Side-chain swaps in a minibinder against a Sphingomonas heme-binding protein

A tyrosine at the start of a helix is the most distinctive residue of this site on a Sphingomonas heme-binding protein, where it meets both nonpolar and polar side chains of an 86-residue minibinder. The structures and outcomes below are computed by a structural model and, though plausible, have not been measured.

Target sequence: MPLPSCAGSRSKPKQGSIRYDRFGRHDVTLTLAEAQAMAAAVQDAATTRALQPLAIVVLDAGSHDLVVLRSERAGFYRVEIARAKATSCLGMGLDGAELADRAKAAPAFYAALAATMSGGMLPMPGGVLLRDATGMVVGAVGVSGDTGANDDLAIRDGLTAVRQTS

Starting binder sequence: SSLPFFLIQFSVLYKAGAFDNIEKLRKYLDEDEIKKVMEMVEIYKKLEKLGYKDAEMSDAEQDAVLAKMSPEDFEKLEKLMEEMLS

Computed backbone of the complex, before any changes:
């Protein structure tokens, strides 16, 4: 489906009409090129911060892998964790830091979600929703390998860098 | 899912307090699932005594703790993971 780019402005919605297709999706797409740029920016930020070796996963809005990077020095399971962080963000519509706070407030509910959600539920920092210029979610990035807080900082720095070069 | 991923996920929920009051889980989980959670809590407490701290341990630290488990406890952990993820 041809979709406007994240950098482009969207056409005005129909007057008073529904904004979603029949499946509840927005017609927007995160491109591979954009996902690669995001992953590279996160890795550059991690290097600048001297973080431990990382895995970085960028998902589209459907939770499909667009980019998977793993330092050869990162543990083999770090990709799985990074993906789960990003999937959790997409599934809940929240960044990982917010999920962590909510899990502390309602821990039994989040344990039940972890038991039932395909792809796992991992309510911790290091996952961030990716949004287009209109604020609509187009994907998510997840990072694992250092502390959750440092993983999150690498994502935030990467986002800043991508915005400054676009 | 891998064993390190399973432990990290469990650790995050454990530290959030998800298993402090097991009766709250009955709202969401059946008796068999509760039994498995209780068994996993017991194994997790053994891991804590061996030095397992949380999801922020380095890969090397996590590997070192797992290497201290008895073969019997490690097998039980793997079986619980398979059952809980199935």
């Amino acid at each position: 489906m041809p979709l406007p780019s994240c950098a482009g402005s969207r056409s005005k919605p129909k007057q008073g009409s529904i904004r979603y297709d029949r499946f509840g999706r927005h017609d927007v797409t995160l491109t591979l090129a954009e996902a690669q740029a995001m992953a590279a920016a996160v890795q550059d930020a991690a290097t600048t911060r001297a973080l431990q070796p990382l895995a970085i996963v960028v998902l589209d809005a459907g939770s499909h892998d667009l980019v998977v990077l793993r330092s050869e020095r990162a543990g083999f399971y770090r990709v799985e964790i990074a993906r789960a962080k990003a999937t959790s963000c997409l599934g809940m519509g929240l960044d990982g830091a917010e999920l962590a706070d909510r899990a502390k407030a309602a821990p039994a509910f989040y344990a039940a979600l972890a038991a039932t959600m395909s792809g796992g539920m991992l309510p911790m920092p290091g996952g961030v929703l990716l949004r287009d210029a209109t604020g609509m979610v187009v994907g998510a990035v997840g990072v694992s390998g250092d502390t959750g807080a440092n993983d999150d900082l690498a994502i935030r720095d990467g986002l800043t860098a991508v915005r400054q070069t676009s | 899912s891998s064993l390190p991923f399973f432990l990290i996920q469990f650790s995050v929920l454990y530290k959030a307090g998800a298993f402090d009051n097991i009766e709250k889980l009955r709202k969401y989980l059946d008796e068999d699932e509760i039994k498995k959670v209780m068994e996993m809590v017991e194994i997790y407490k053994k891991l804590e005594k061996l030095g397992y701290k949380d999801a922020e341990m380095s890969d090397a630290e996590q590997d070192a703790v797992l290497a201290k488990m008895s073969p019997e406890d490690f097998e039980k952990l793997e079986k619980l993971m398979e059952e809980m993820l199935s």

That tyrosine, Y77, touches the binder's P4 and I8 and hydrogen-bonds to its D59 and Q62. The binder's first helix also crosses target I81 and L122, and the following loop and helix cover the alanine-rich stretch from P107 to A112. Each round alters the best binder so far, called the reference, which is initially the starting design.

Round 1 swaps D to G at position 59, and predicted affinity decreases. The aspartate hydrogen-bonds to target Y77 and the G75 backbone and forms a salt bridge with R78. Glycine trades these for a backbone hydrogen bond to target G145, and binder S2 and P4 lose touch with target F76.

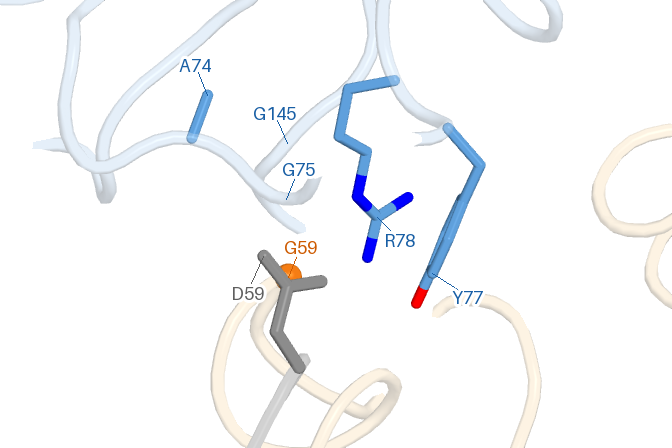
D to G at position 59 near target G75, Y77, R78 and G145, with the old side chain gray, the new one orange and target residues blue. Here and below, any dashes link polar atoms that lie close in one sampled model; the text goes by what most predictions agree on, which may be fewer bonds.

Round 2 combines D to E at position 63 with L to M at position 85, which is expected to enhance affinity. Neither position holds a steady target contact before or after, so the contacts do not explain the gain. Both swaps enter the reference.

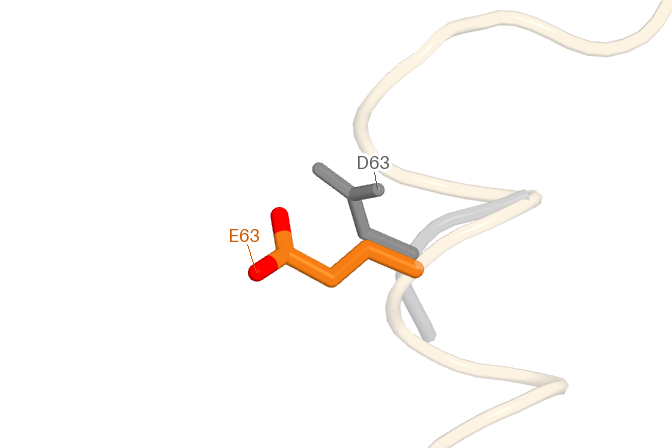
D to E at position 63, with no target residue near enough to draw.

In round 3, P to K at position 4 and Y to M at position 28 sharply reduce predicted affinity. The proline rests against target F76 and Y77, and the tyrosine covers A108, F109 and A112. The variant cannot be placed reliably, and losing either ring from these nonpolar patches could be responsible.

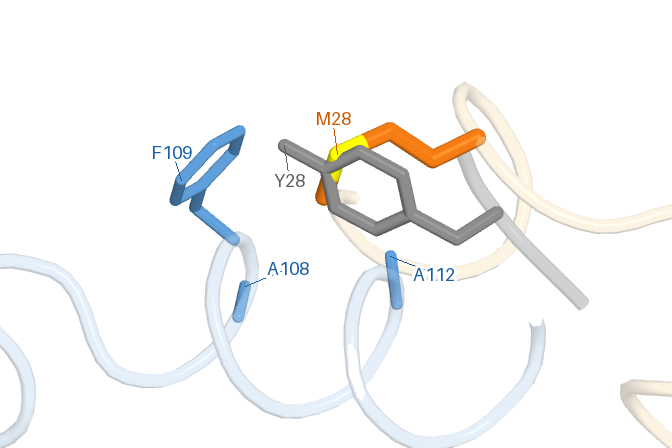
Y to M at position 28 beside target A108, F109 and A112.

Round 4 pairs Q to E at position 9 with A to H at position 16, and predicted affinity falls steeply. Position 9 keeps its hydrogen bond to the target's M121 backbone and its contact with L122, while position 16 still meets A103 and K104. These unchanged contacts leave the loss unexplained.

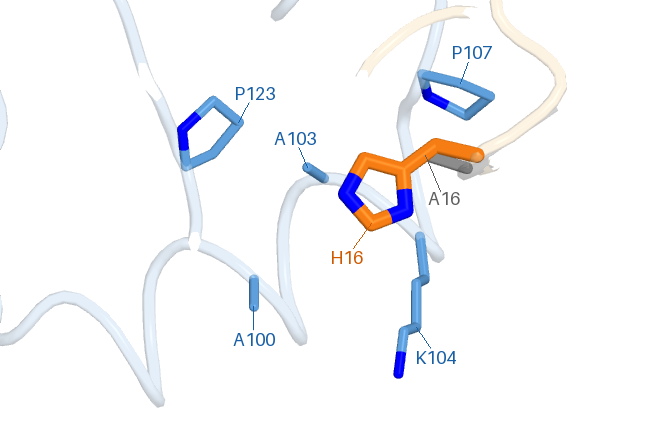
A to H at position 16 near target A103, K104 and P107.

Round 5 brings A to Y at position 18 and Y to F at position 28, with a large predicted loss of affinity. No dependable binding arrangement emerges. Tyrosine may crowd target P107, where alanine fits closely, but the hydroxyl removed from position 28 could also matter.

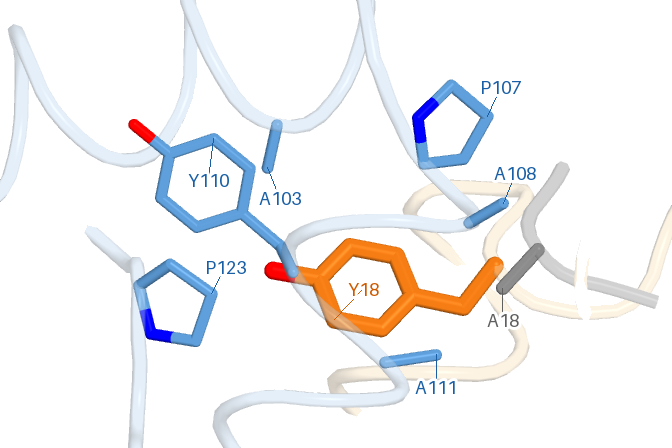
A to Y at position 18 near target P107, A108 and A111.

In round 6, E to F at position 33 and V to I at position 37 are expected to enhance affinity. Phenylalanine reaches target A115, where glutamate makes no lasting contact, and position 37 stays off the interface. Binder L29 gains target A112, while binder A16 loses A103. Wider nonpolar coverage may help, though neither swap is isolated. Both are carried forward.

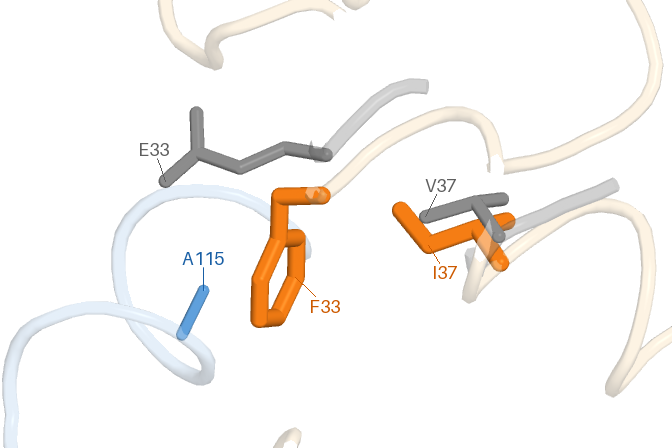
E to F at position 33 and V to I at position 37, with target A115.

Round 7 swaps F to Y at position 19, and predicted affinity increases. Phenylalanine only grazes target A111, whereas tyrosine settles against it, and binder A16 regains target A103. The gain plausibly reflects a better-seated loop, since no new hydrogen bond to the target appears. This variant becomes the reference.

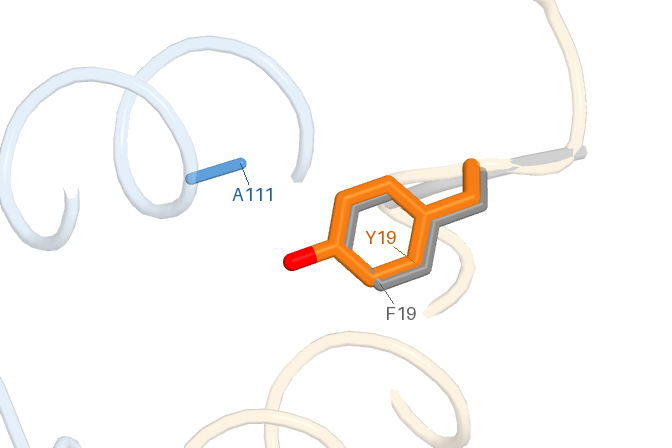
F to Y at position 19 beside target A111.

Round 8, Q to K at position 9, lowers predicted affinity. Glutamine fits against target A114 and L122 and hydrogen-bonds to the M121 backbone. Lysine merely brushes L122, and its charge probably suits these nonpolar neighbors poorly.

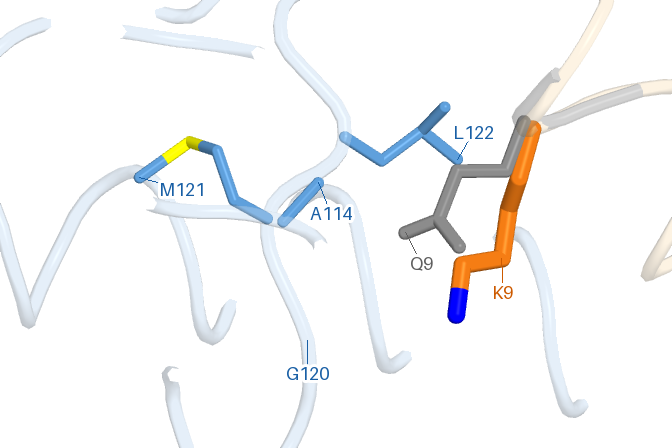
Q to K at position 9 near target A114, M121 and L122.

In round 9, F to Y at position 5 with D to R at position 59 is expected to reduce affinity. The new tyrosine retains target E80, I81 and A84 but loses L122. Arginine contacts target F76 in place of the aspartate's polar partners and brings a like charge near R78.

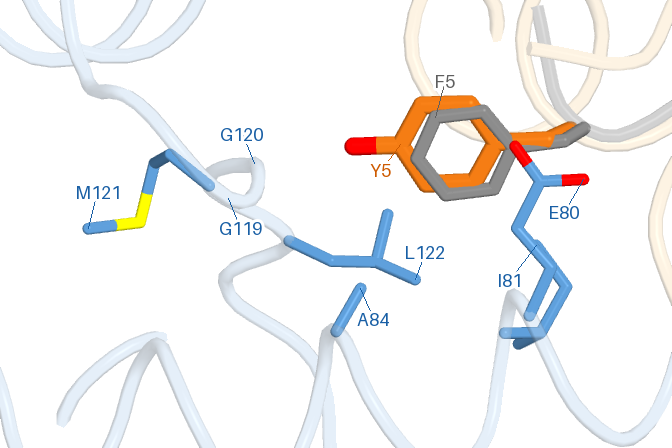
F to Y at position 5 near target E80, I81, A84 and L122.

Round 10 tests F to Y at position 5 alone, and predicted affinity is essentially unchanged. The ring again keeps target E80, I81 and A84 while losing L122. This points to the arginine as the likely cause of the decrease in round 9. The reference keeps F5.

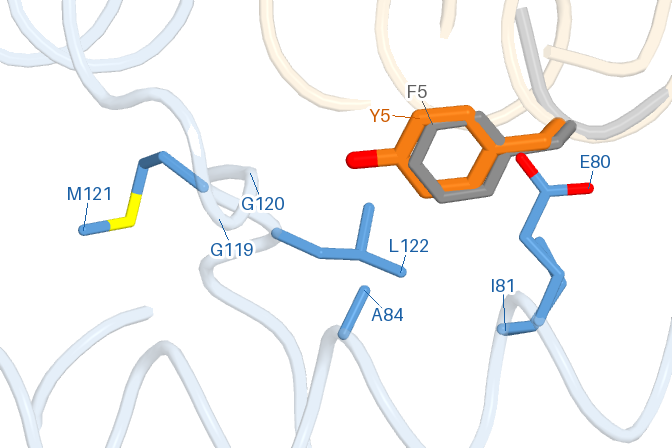
F to Y at position 5, alone, near target E80, I81, A84 and L122.

Round 11, K to A at position 49, leaves predicted affinity about level. Neither side chain engages the target steadily, and the swap is not retained.

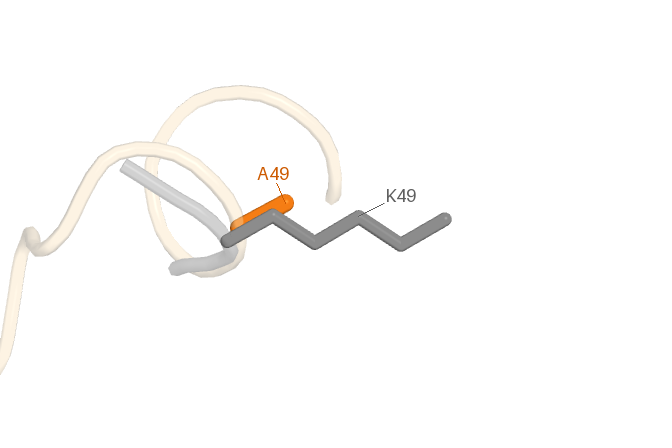
K to A at position 49, with no target residue in drawing range.

Round 12 repeats K to A at position 49 and adds F to R at position 74, with little expected effect on affinity. Both positions remain off the interface, and the reference stands.

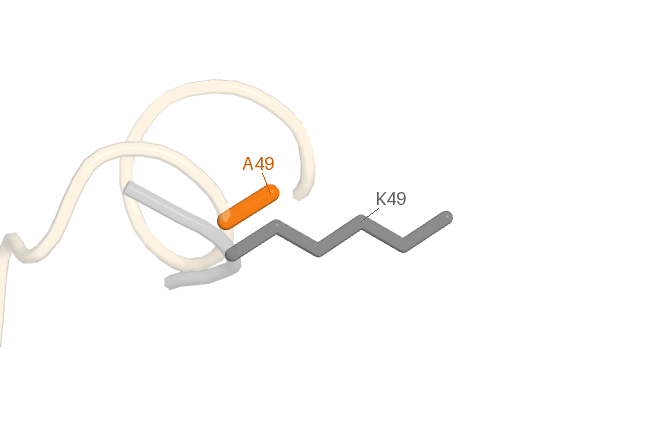
K to A at position 49, again with no target residue close enough to show.

In round 13, A to M at position 18 is expected to reduce affinity greatly. With the alanine against target P107 replaced, the model finds no trustworthy placement. This single swap suggests that the loop has little room here, which also fits round 5.

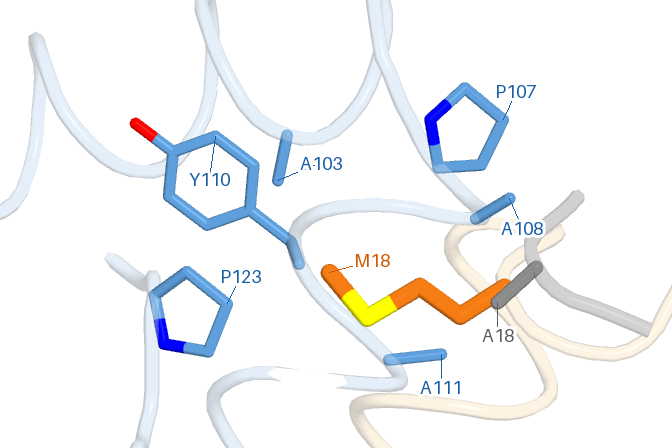
A to M at position 18 near target P107, A108 and A111.

Round 14 swaps Y to L at position 19, and predicted affinity decreases sharply. Leucine only skims target A111, binder Q9 loses target A114, and binder A16 loses A103. Phenylalanine also touches A111 lightly, so an aromatic ring may additionally support the loop's shape.

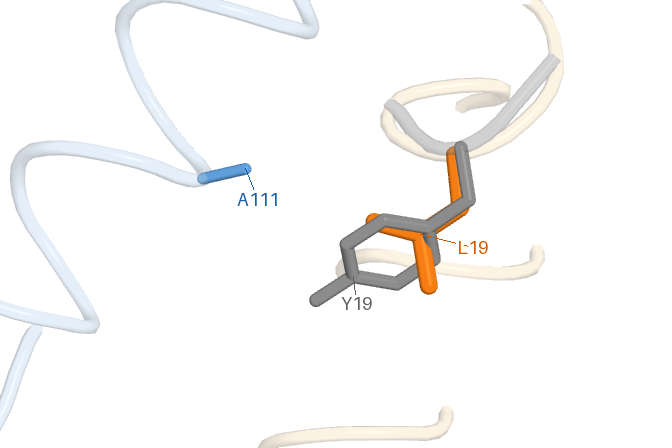
Y to L at position 19 beside target A111.

Round 15 joins A to L at position 18 with D to N at position 59, and predicted affinity drops markedly. The binder's position becomes uncertain. Leucine may crowd target P107 and asparagine cannot form the salt bridge to target R78, but their effects cannot be separated.

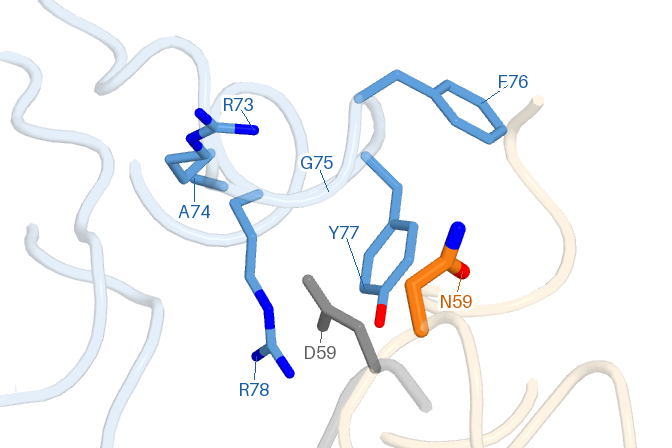
D to N at position 59, laid onto the reference pose, near target G75, Y77 and R78.

In round 16, F to Y at position 5 and G to A at position 17 greatly reduce predicted affinity. No reliable pose results. Since the tyrosine alone is tolerated, suspicion falls on position 17, where glycine lightly touches target P107 and may allow a turn that alanine disfavors.

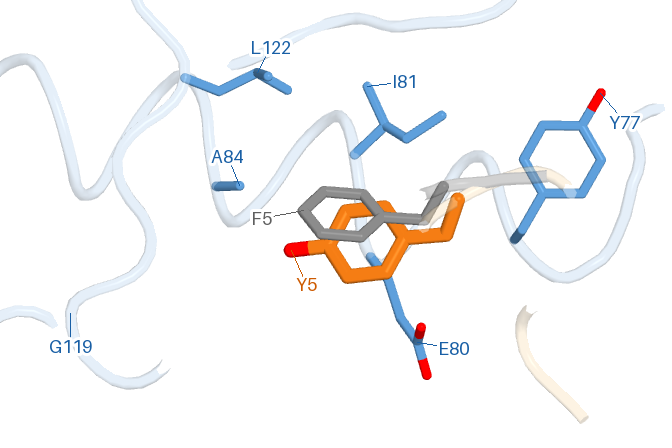
F to Y at position 5 near target Y77, E80, I81 and L122.

Round 17, D to M at position 59, is expected to leave affinity much the same. Methionine gives up the salt bridge but lies along target G75, F76 and Y77, with a backbone hydrogen bond to Y77. Binder A55 gains a hydrogen bond to target R78, while binder E56 loses one to G148. The new contacts appear to offset the old, and the reference keeps D59.

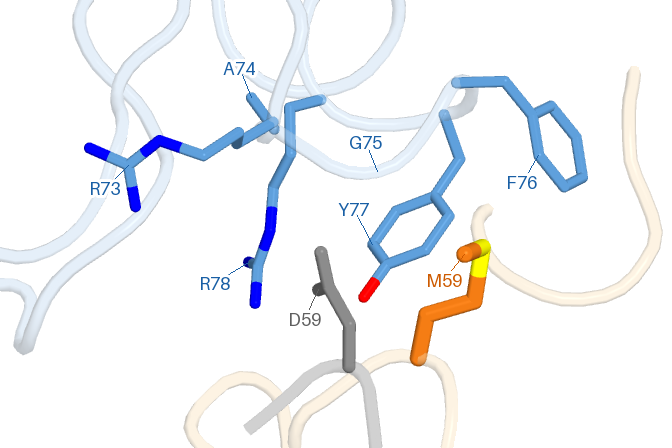
D to M at position 59 near target G75, F76, Y77 and R78.

Round 18 combines L to A at position 13 with D to Y at position 59, and predicted affinity falls substantially. Alanine keeps target A111 but no longer reaches Y110. Tyrosine rests against target F76 and Y77 without the aspartate's polar bonds. Either swap could be responsible.

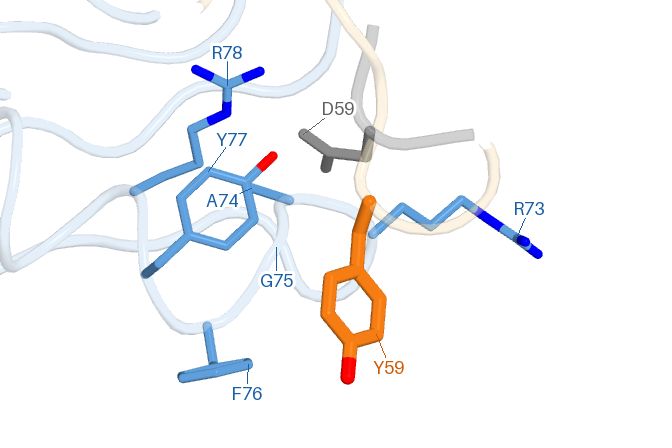
D to Y at position 59 near target F76, Y77 and R78.

The best design is the reference from round 7, whose predicted affinity is far above that of the start and whose interface is modelled with confidence. It carries F to Y at position 19, E to F at 33, V to I at 37, D to E at 63 and L to M at 85.

Final binder sequence: SSLPFFLIQFSVLYKAGAYDNIEKLRKYLDEDFIKKIMEMVEIYKKLEKLGYKDAEMSDAEQEAVLAKMSPEDFEKLEKLMEEMMS

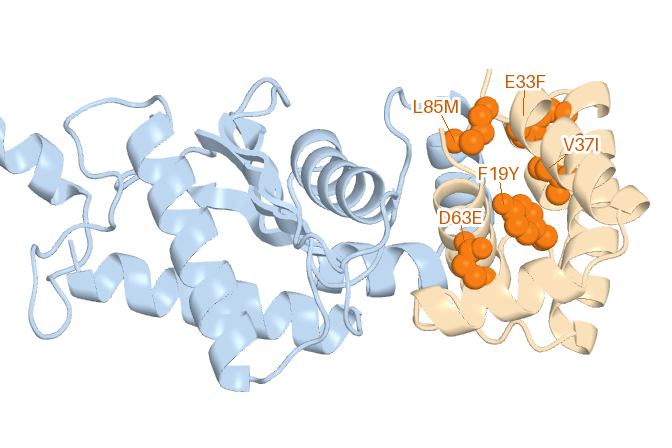
The final complex, with the target pale blue, the binder pale orange and side chains that differ from the start as orange spheres.

The predictions favor broad nonpolar coverage of this target. Binder P4, F5, I8, V12 and L13 span target Y77, I81, L122, P123 and Y110, with either phenylalanine or tyrosine tolerated at position 5. Binder L25, Y28, L29 and F33 cover the stretch from target A108 to A115. Against target A111, position 19 does best with tyrosine and poorly with leucine. Beside target P107, the predictions favor keeping binder G17 and A18 small.

Among the polar contacts, binder S1 and S2 bond to target E80, and glutamine is preferred at position 9, facing the M121 backbone. Position 59, beside target Y77 and R78, accepts either aspartate or methionine. The choices to avoid are bulk at position 18, lysine at 9, glycine at 59, and probably arginine at 59 and alanine at 17.